Side-chain recognition between a nanobody and LD46221p

Target, LD46221p from Acalyptratae (possibly one domain of the protein): MESNSSEMEGNGGKIAETAPTNDSSPSLNILCAICNEFFRANDIIFSTSRCGHVFHKDCLTRWLNRSRTCPQCRDPCDRRRVHRLYLNFAEAPEFDDTELPKVAMDWVPIDLDRDSLPDAHLPPEGAVQCGTNEDGLPTYVARGYYHDDLLPAPYVPEKKAAFGSHSCSARTLTDDVEILVLNDCDYKWVPGQHGTYPRDALNTGYSELGEVTYTGRGLYQGILRLGKVHPSHKVMYIPHHGQEVSVNTYEVLVVTPRDQADR

Starting nanobody: EVQLVESGGGLVQTGDSLRLSCAASGSILSRNTMAWFRQAPGKQRELVARVRPTGRVYYADFAKVRFTISRDTAKQTVYLQMSSLRPEDTAVYYCAVFTTRSFYWGQGTQVTVSS

Predicted complex (target, then binder):
Amino acid sequence: MESNSSEMEGNGGKIAETAPTNDSSPSLNILCAICNEFFRANDIIFSTSRCGHVFHKDCLTRWLNRSRTCPQCRDPCDRRRVHRLYLNFAEAPEFDDTELPKVAMDWVPIDLDRDSLPDAHLPPEGAVQCGTNEDGLPTYVARGYYHDDLLPAPYVPEKKAAFGSHSCSARTLTDDVEILVLNDCDYKWVPGQHGTYPRDALNTGYSELGEVTYTGRGLYQGILRLGKVHPSHKVMYIPHHGQEVSVNTYEVLVVTPRDQADR
Amino acid sequence: EVQLVESGGGLVQTGDSLRLSCAASGSILSRNTMAWFRQAPGKQRELVARVRPTGRVYYADFAKVRFTISRDTAKQTVYLQMSSLRPEDTAVYYCAVFTTRSFYWGQGTQVTVSS
Repeated sequence: MESNSSEMEGNGGKIAETAPTNDSSPSLNILCAICNEFFRANDIIFSTSRCGHVFHKDCLTRWLNRSRTCPQCRDPCDRRRVHRLYLNFAEAPEFDDTELPKVAMDWVPIDLDRDSLPDAHLPPEGAVQCGTNEDGLPTYVARGYYHDDLLPAPYVPEKKAAFGSHSCSARTLTDDVEILVLNDCDYKWVPGQHGTYPRDALNTGYSELGEVTYTGRGLYQGILRLGKVHPSHKVMYIPHHGQEVSVNTYEVLVVTPRDQADR
Repeated sequence: EVQLVESGGGLVQTGDSLRLSCAASGSILSRNTMAWFRQAPGKQRELVARVRPTGRVYYADFAKVRFTISRDTAKQTVYLQMSSLRPEDTAVYYCAVFTTRSFYWGQGTQVTVSS
């Protein structure tokens, strides 16, 4: 696992192991500043030769067709002053062959079929626990497909289901449910009200109309609940006892790259 | 920025077939759910079909019989094959991608079905 980065000269005191051991390492959680998406193993990644900022090939190509500057720092750049990066994602050693390179953030499908393995419904490592349902059972940030929608929805492991607000009802979701898993990125909850959301909110789902819906949390009857922020309806919906209820004030989930500096 | 470019729209007659194409940037198709939406004049936008990275498809009720979504990952293109077109299928058709963090739209392509 060797990047060509000269920044790998960590100076934290003790010398780390130099052998290629089975020690886990943090995942690389770098965003393309143009599309705001994490890099994946099969992405074609370009760097600007002068300032060294990184982008997806297609993103940078489109930008440089219109501008002669780095998209991130505005340093002079053109198509002849870029080069491709080849990132090596480490494979787990053979004695720890179950450890794969981790992505910084992913929506991980969860298998809720009744014939599944006994632990298939348990939240994976890195799942985001927040609040409870109406019965006090822990909930996790998730989403699920329901007809034409992709619904931001709390997942309740105890019930082996997610519960999505749709058309005045809490819909029980047991097929096509995905749990948010964060490895080596930070998250925060940003205040919102009456359908508002921060510009950098995680785009969790969409309505049948193609409107983006967001993961929110808010108090309902004194209990912290996960829900769906629906901007055009100016509320956050919460599944509650088979129905959807709404709140006007809430917080919206924002996921950011882990800030190792003072960013 | 993710870029999606639709093509293949046009004016056709009732009963005709038409194939829409959406060219996607990078390796978008292999990693993300792709969808077609449409917006008829005076109406709200609605889902037509989606395909997940696994290849699993979903169709809105009006599209189940007459429309087929497919993809060609080598060309990074998603298709919507529409058959037995009717005047109520007249709309702007949008390609969309739902990535891990964001939702992106194409510019749309007009389909007009004359009686």

Residues are numbered sequentially along each chain, without an antibody scheme. The site consisted of target strands bearing M105, W107, Y145 and Y206, bordered by acidic loops containing D148, D175 and D176. The nanobody's CDR2 met these loops and Y145, while its framework lay near Y206 to G210. CDR3 reached both the strands and target C35 to R40. Every structure and outcome here is a prediction, with no measured affinity behind it. Each trial was compared with the current lead, initially the starting nanobody.

Trial 1. The swaps were R31->N/F98->P/S102->G. In CDR1, R31 had formed a salt bridge with target D43 and lain against the like-charged R40. In CDR3, F98 had rested on target Y206, and the backbone of S102 had hydrogen-bonded to target E37. The calculation strongly disfavored the combination. No reliable pose emerged, so new contacts could not be assigned. Proline restricts a backbone and glycine loosens it, so together they may have disturbed CDR3.

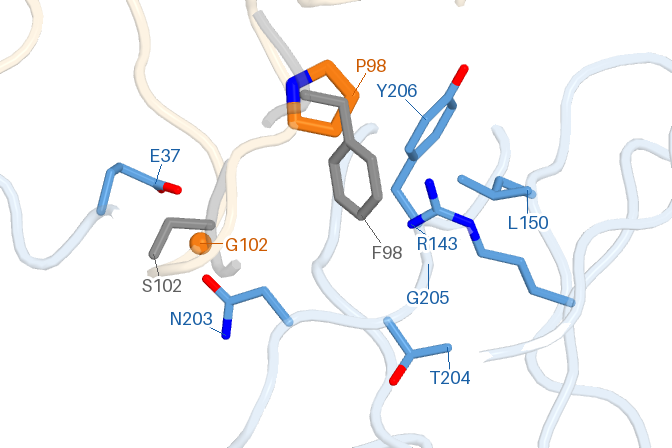
F98->P/S102->G laid onto the earlier pose near target E37, N203 and Y206, with old side chains gray, new ones orange and target residues blue. Each close-up shows one of several predicted models, with close polar atoms joined by dashes; the discussion ignores those that don't recur across predictions.

Trial 2. R56->N/T100->W/R101->I altered CDR2 and CDR3. R56 had paired with target D175 and D176, and T100 had touched target R40, M105 and W107. R101 had made extensive contacts, including target E37, M105 and the backbones of N203 and V255. The swaps were predicted to impair binding severely. The complex could not be placed with confidence. Lost charge pairing and added bulk were both plausible causes.

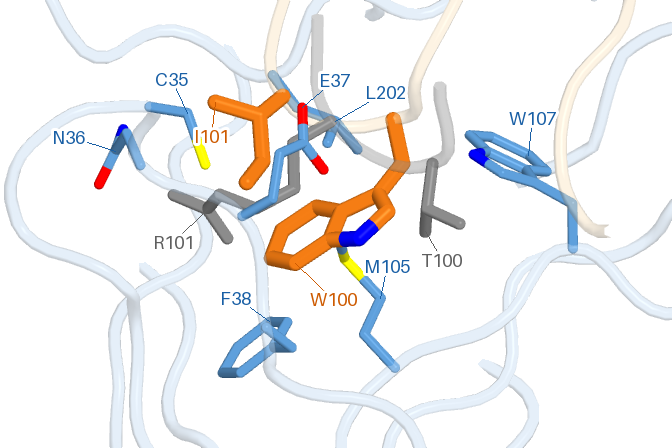
T100->W/R101->I superimposed on the earlier pose, beside target E37, M105 and W107.

Trial 3. Y104->K replaced a CDR3 tyrosine that had hydrogen-bonded to target E37 and the backbone of C35. The modelled interaction got weaker, and the starting design remained the current lead. Lysine found no steady partner, the pose shifted, and binder R101 lost its backbone bond to target N203. A nearby acid evidently did not guarantee a salt bridge, perhaps because the flexible lysine could not reproduce the ring's placement.

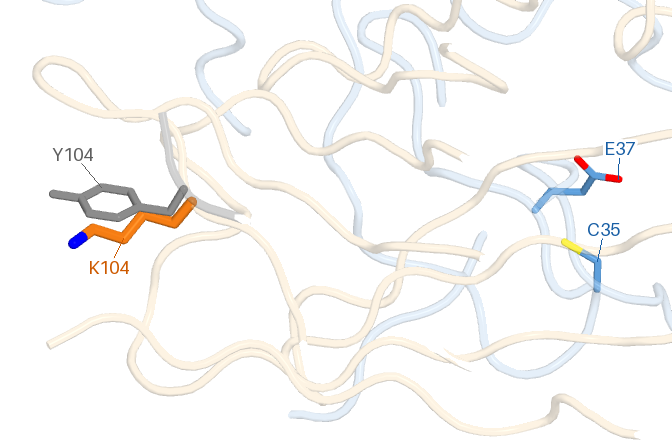
Y104->K with target C35 and E37.

Trial 4. In P53->R/F98->E/R101->Q, the CDR2 proline had lacked steady contacts, F98 had lain on target Y206, and R101 had spanned target E37, M105, N203 and V255. The calculation favored this set, and all three swaps entered the current lead. In a different pose, R53 formed a salt bridge with target D106 and bonded to the backbone of W107. E98 packed against and hydrogen-bonded to both target Y145 and Y206. Q101 kept the contacts with target M105, N203 and V255, added L202, and left the E37 region. A carboxylate suits a pair of tyrosine hydroxyls, and arginine suits an acid beside a backbone carbonyl. Either match may have contributed, but no swap was tested alone.

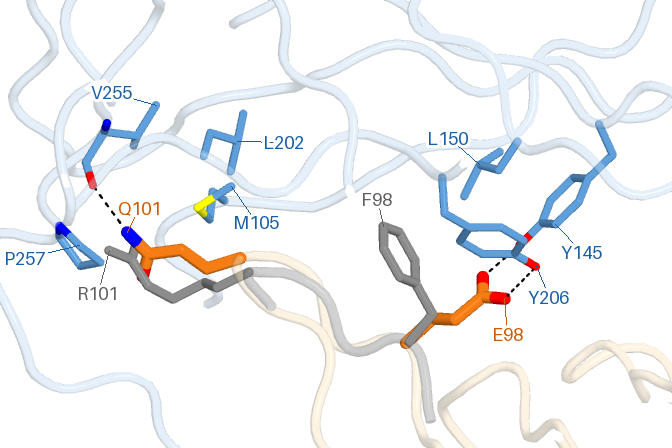
F98->E/R101->Q among target M105, Y145, L202, Y206 and V255.

Trial 5. T100->P changed a CDR3 residue that by then lay against target M105, D106 and W107, with a backbone bond to W107. The swap was predicted to improve binding and was carried forward. The pose shifted, and proline kept that bond and the packing on M105 and D106. Since it gained no partner, the contacts did not explain the result. Its ring may have held the loop in a suitable shape.

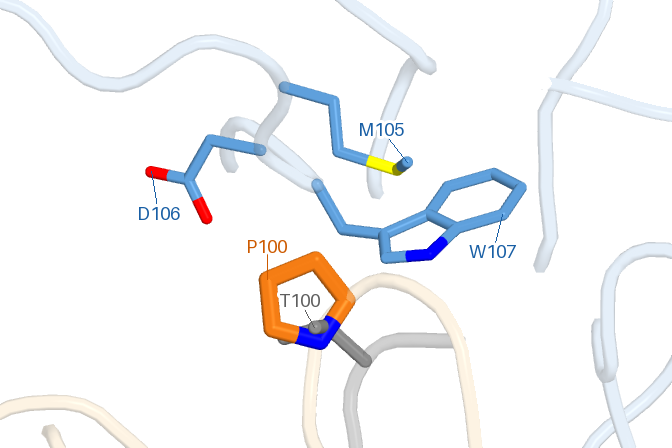
T100->P against target M105, D106 and W107.

Trial 6. S102->A removed the hydroxyl from a CDR3 serine that only grazed target N203. Predicted binding was essentially unchanged, and the swap was not kept. Alanine rested against N203 in a shifted pose, suggesting that neither the hydroxyl nor this small contact mattered much.

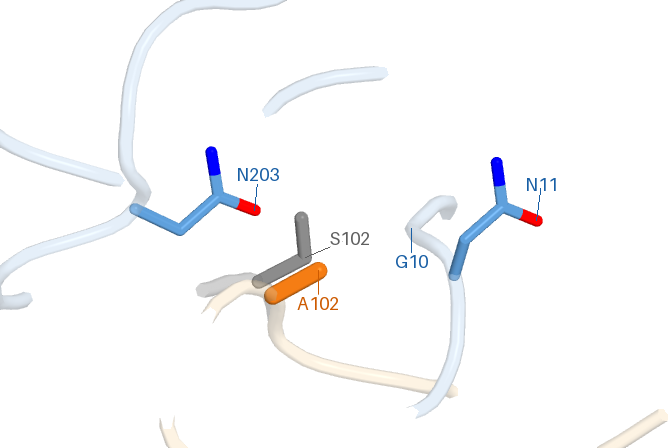
S102->A near target G10, N11 and N203, with the old binder laid onto the new pose.

Trial 7. P100->W replaced the proline that sat on target M105 and D106 and bonded through its backbone to W107. This was expected to hurt binding badly. Tryptophan touched target M105 and P257 but lost the W107 bond as the pose shifted. Binder Q101 lost its contacts with target M105 and V255, and binder Y58 lost its bond to the D148 backbone. The broad, rigid indole probably displaced the loop, with effects reaching CDR2.

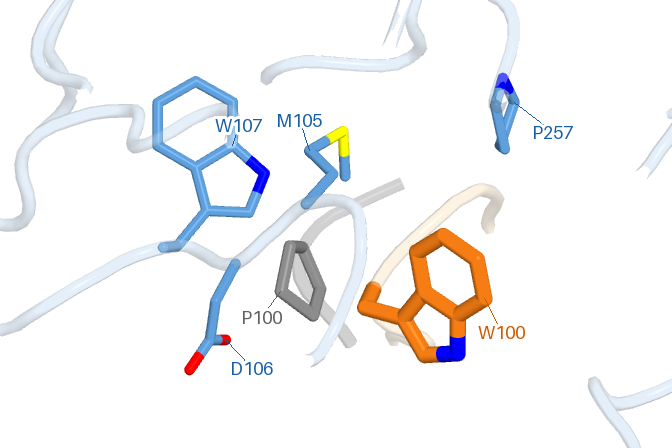
P100->W with target M105, D106, W107 and P257.

Trial 8. The swaps were R50->K/Y58->F/Q101->D. In CDR2, R50 had lain on target Y145 and bonded to the H147 backbone, while Y58 had packed on target H147 and D148 and hydrogen-bonded to D148. Q101 had contacted target M105, L202, N203 and V255. The modelled interaction became much weaker, and no dependable pose was found. Although the swaps looked modest, phenylalanine lacks the hydroxyl and aspartate cannot donate a side-chain hydrogen bond to the V255 backbone. Either loss may have mattered.

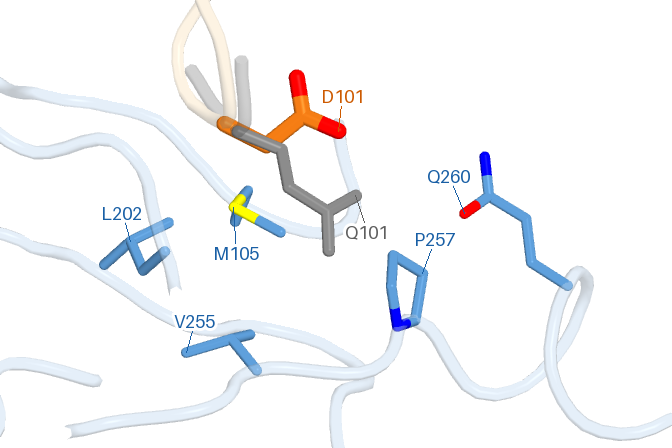
Q101->D laid onto the earlier pose, near target M105, L202 and V255.

Trial 9. Y58->R/S102->P/F103->N changed the partner of target H147 and D148, the serine beside target N203, and a CDR3 phenylalanine. That ring had nestled among target L150, N203 to Y206 and V212, and its backbone had bonded to N203. The set was heavily disfavored by the calculation. In a different pose, R58 touched only target H147, while P102 and N103 had no steady partners. A small polar amide probably suited the largely nonpolar patch poorly, though proline could also have distorted the loop.

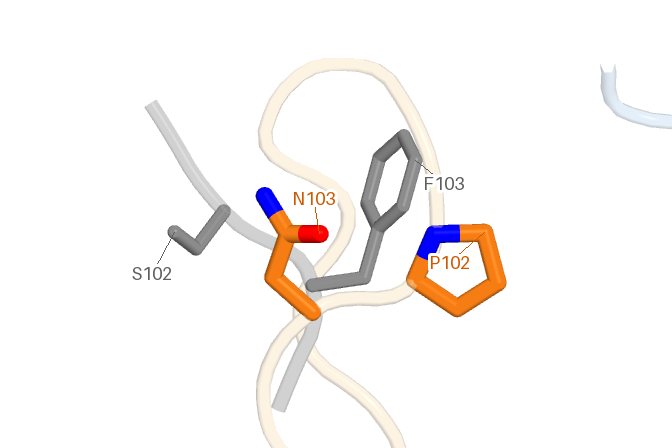
S102->P/F103->N with the old binder laid onto the new pose and no target residue close enough to be drawn.

Trial 10. Y58->H/P100->K/F103->I altered the contacts with target D148, the M105 to W107 strand and the patch around Y206, respectively. The calculation showed no clear preference, so the current lead stood. H58 still hydrogen-bonded to target D148, and K100 kept the W107 backbone bond while reaching target V103. I103 kept the N203 bond and packed on target G205 and Y206. As the pose shifted, binder F37, L47 and R53 gained contacts with target L209, E208 and E178, respectively. Preserved hydrogen bonds and these additions may have offset the smaller footprint at 103.

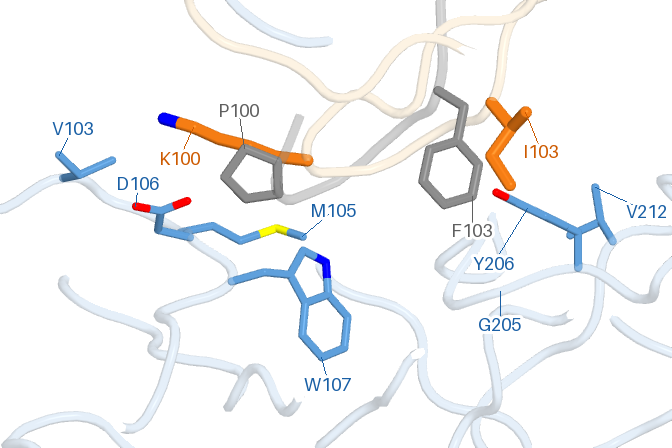
P100->K/F103->I near target V103, M105, W107, G205 and Y206.

Trial 11. In R50->W/R53->M/S102->R, the old residues had contacted target Y145 and H147, D106 and W107, and N203, respectively. The modelled interaction stayed about level, and none of the swaps was retained. W50 packed on target Y145, M53 had no steady contact, and R102 lay against target N203. The pose shifted, and framework R45 gained a bond to the target G210 backbone. The R53 salt bridge therefore seemed dispensable, at least alongside these changes.

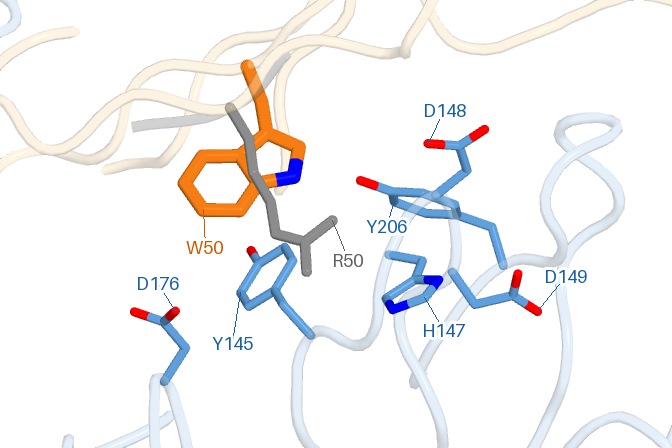
R50->W among target Y145, H147, D148 and D176.

Trial 12. S102->N put an amide in place of the serine that lightly brushed target N203. It was expected neither to help nor to hurt binding, and serine stayed. Asparagine made equally scant contact, and a shift in pose took binder F103 off target L150. Position 102 appeared to contribute little through its side chain.

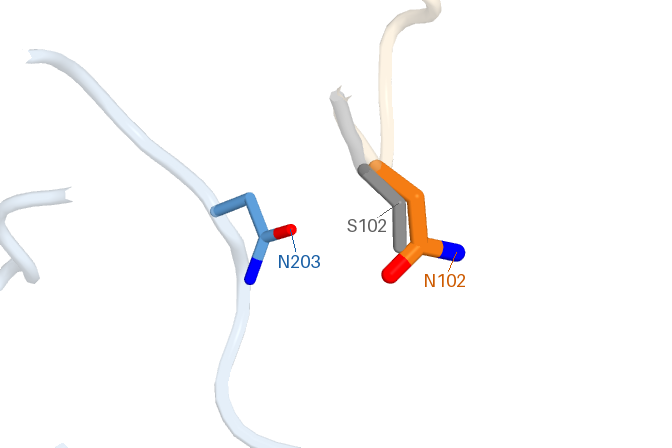
S102->N beside target N203, with the old binder laid onto the new pose.

Trial 13. The swaps were R52->M/E98->P/Q101->Y. In CDR2, R52 had lain on target Y145 and formed salt bridges with D176 and E178. E98 had bridged the two target tyrosines, and Q101 had bonded to the target N203 and V255 backbones. Predicted binding fell sharply. M52 kept its packing without the salt bridges, P98 touched target R143, L150 and Y206, and Y101 retained only M105. In the shifted pose, binder P100 lost its W107 bond, and Y58 and F103 each lost a contact. New contacts from binder R31 to target L100, P101 and V103 apparently could not replace so many polar links.

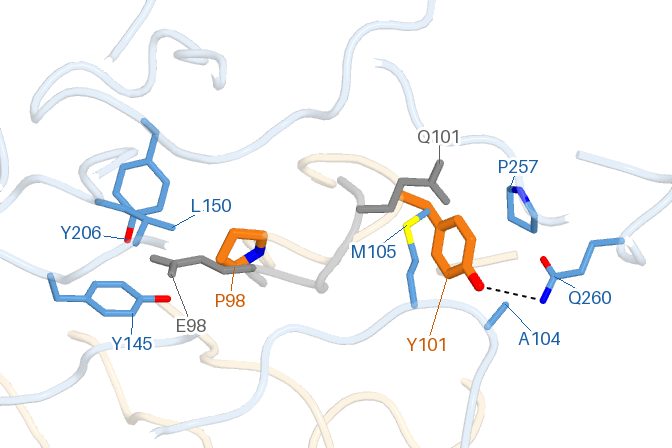
E98->P/Q101->Y with target M105, Y145, L150 and Y206.

Trial 14. R52->Y/R53->L/Y58->V changed three CDR2 residues. The arginines had paired with target D176, E178 and D106, and Y58 had bonded to target D148. The calculation strongly disfavored the variant, which yielded no trustworthy pose. Removing two positive charges and a hydrogen-bond donor probably left CDR2 poorly matched to this acidic surface.

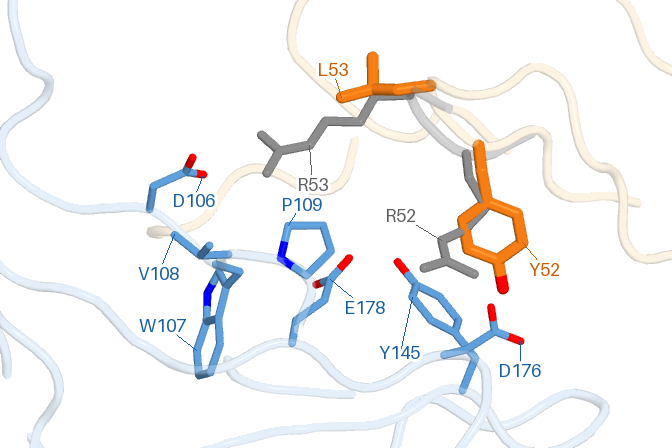
R52->Y/R53->L superimposed on the earlier pose, near target D106, Y145, D176 and E178.

The best design overall came from trial 5 and carried P53->R/F98->E/T100->P/R101->Q. It was predicted to bind far better than the start, with a confidently modelled interface.

Final nanobody: EVQLVESGGGLVQTGDSLRLSCAASGSILSRNTMAWFRQAPGKQRELVARVRRTGRVYYADFAKVRFTISRDTAKQTVYLQMSSLRPEDTAVYYCAVETPQSFYWGQGTQVTVSS

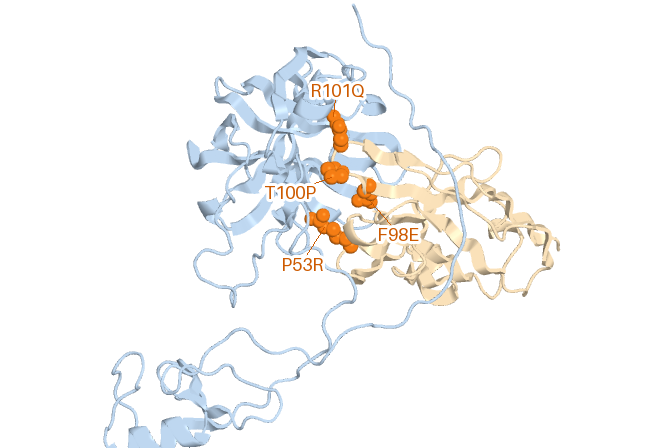
The final complex, with the target pale blue, the binder pale orange and the side chains that differ from the start as orange spheres.

The predictions favor a binder whose CDR3 follows the target's strands while CDR2 complements its acids. In CDR3, they favor glutamate at 98 between target Y145 and Y206, and glutamine at 101 against M105 and the N203 and V255 backbones, although neither was tested alone. Proline at 100 had the clearest individual support, and tryptophan there is to be avoided. Position 103 appears to need a hydrophobic side chain near target Y206, whereas 102 tolerated alanine or asparagine.

In CDR2, the favored arrangement has arginines at 52 and 56 facing target D176, and tyrosine or histidine at 58 bonding to D148. Positions 50 and 53 seemed more adaptable. The predictions argue against removing several polar contacts at once. Proline at 98, and glycine or proline at 102, also warrant caution, though they appeared only in combinations that were disfavored as a whole.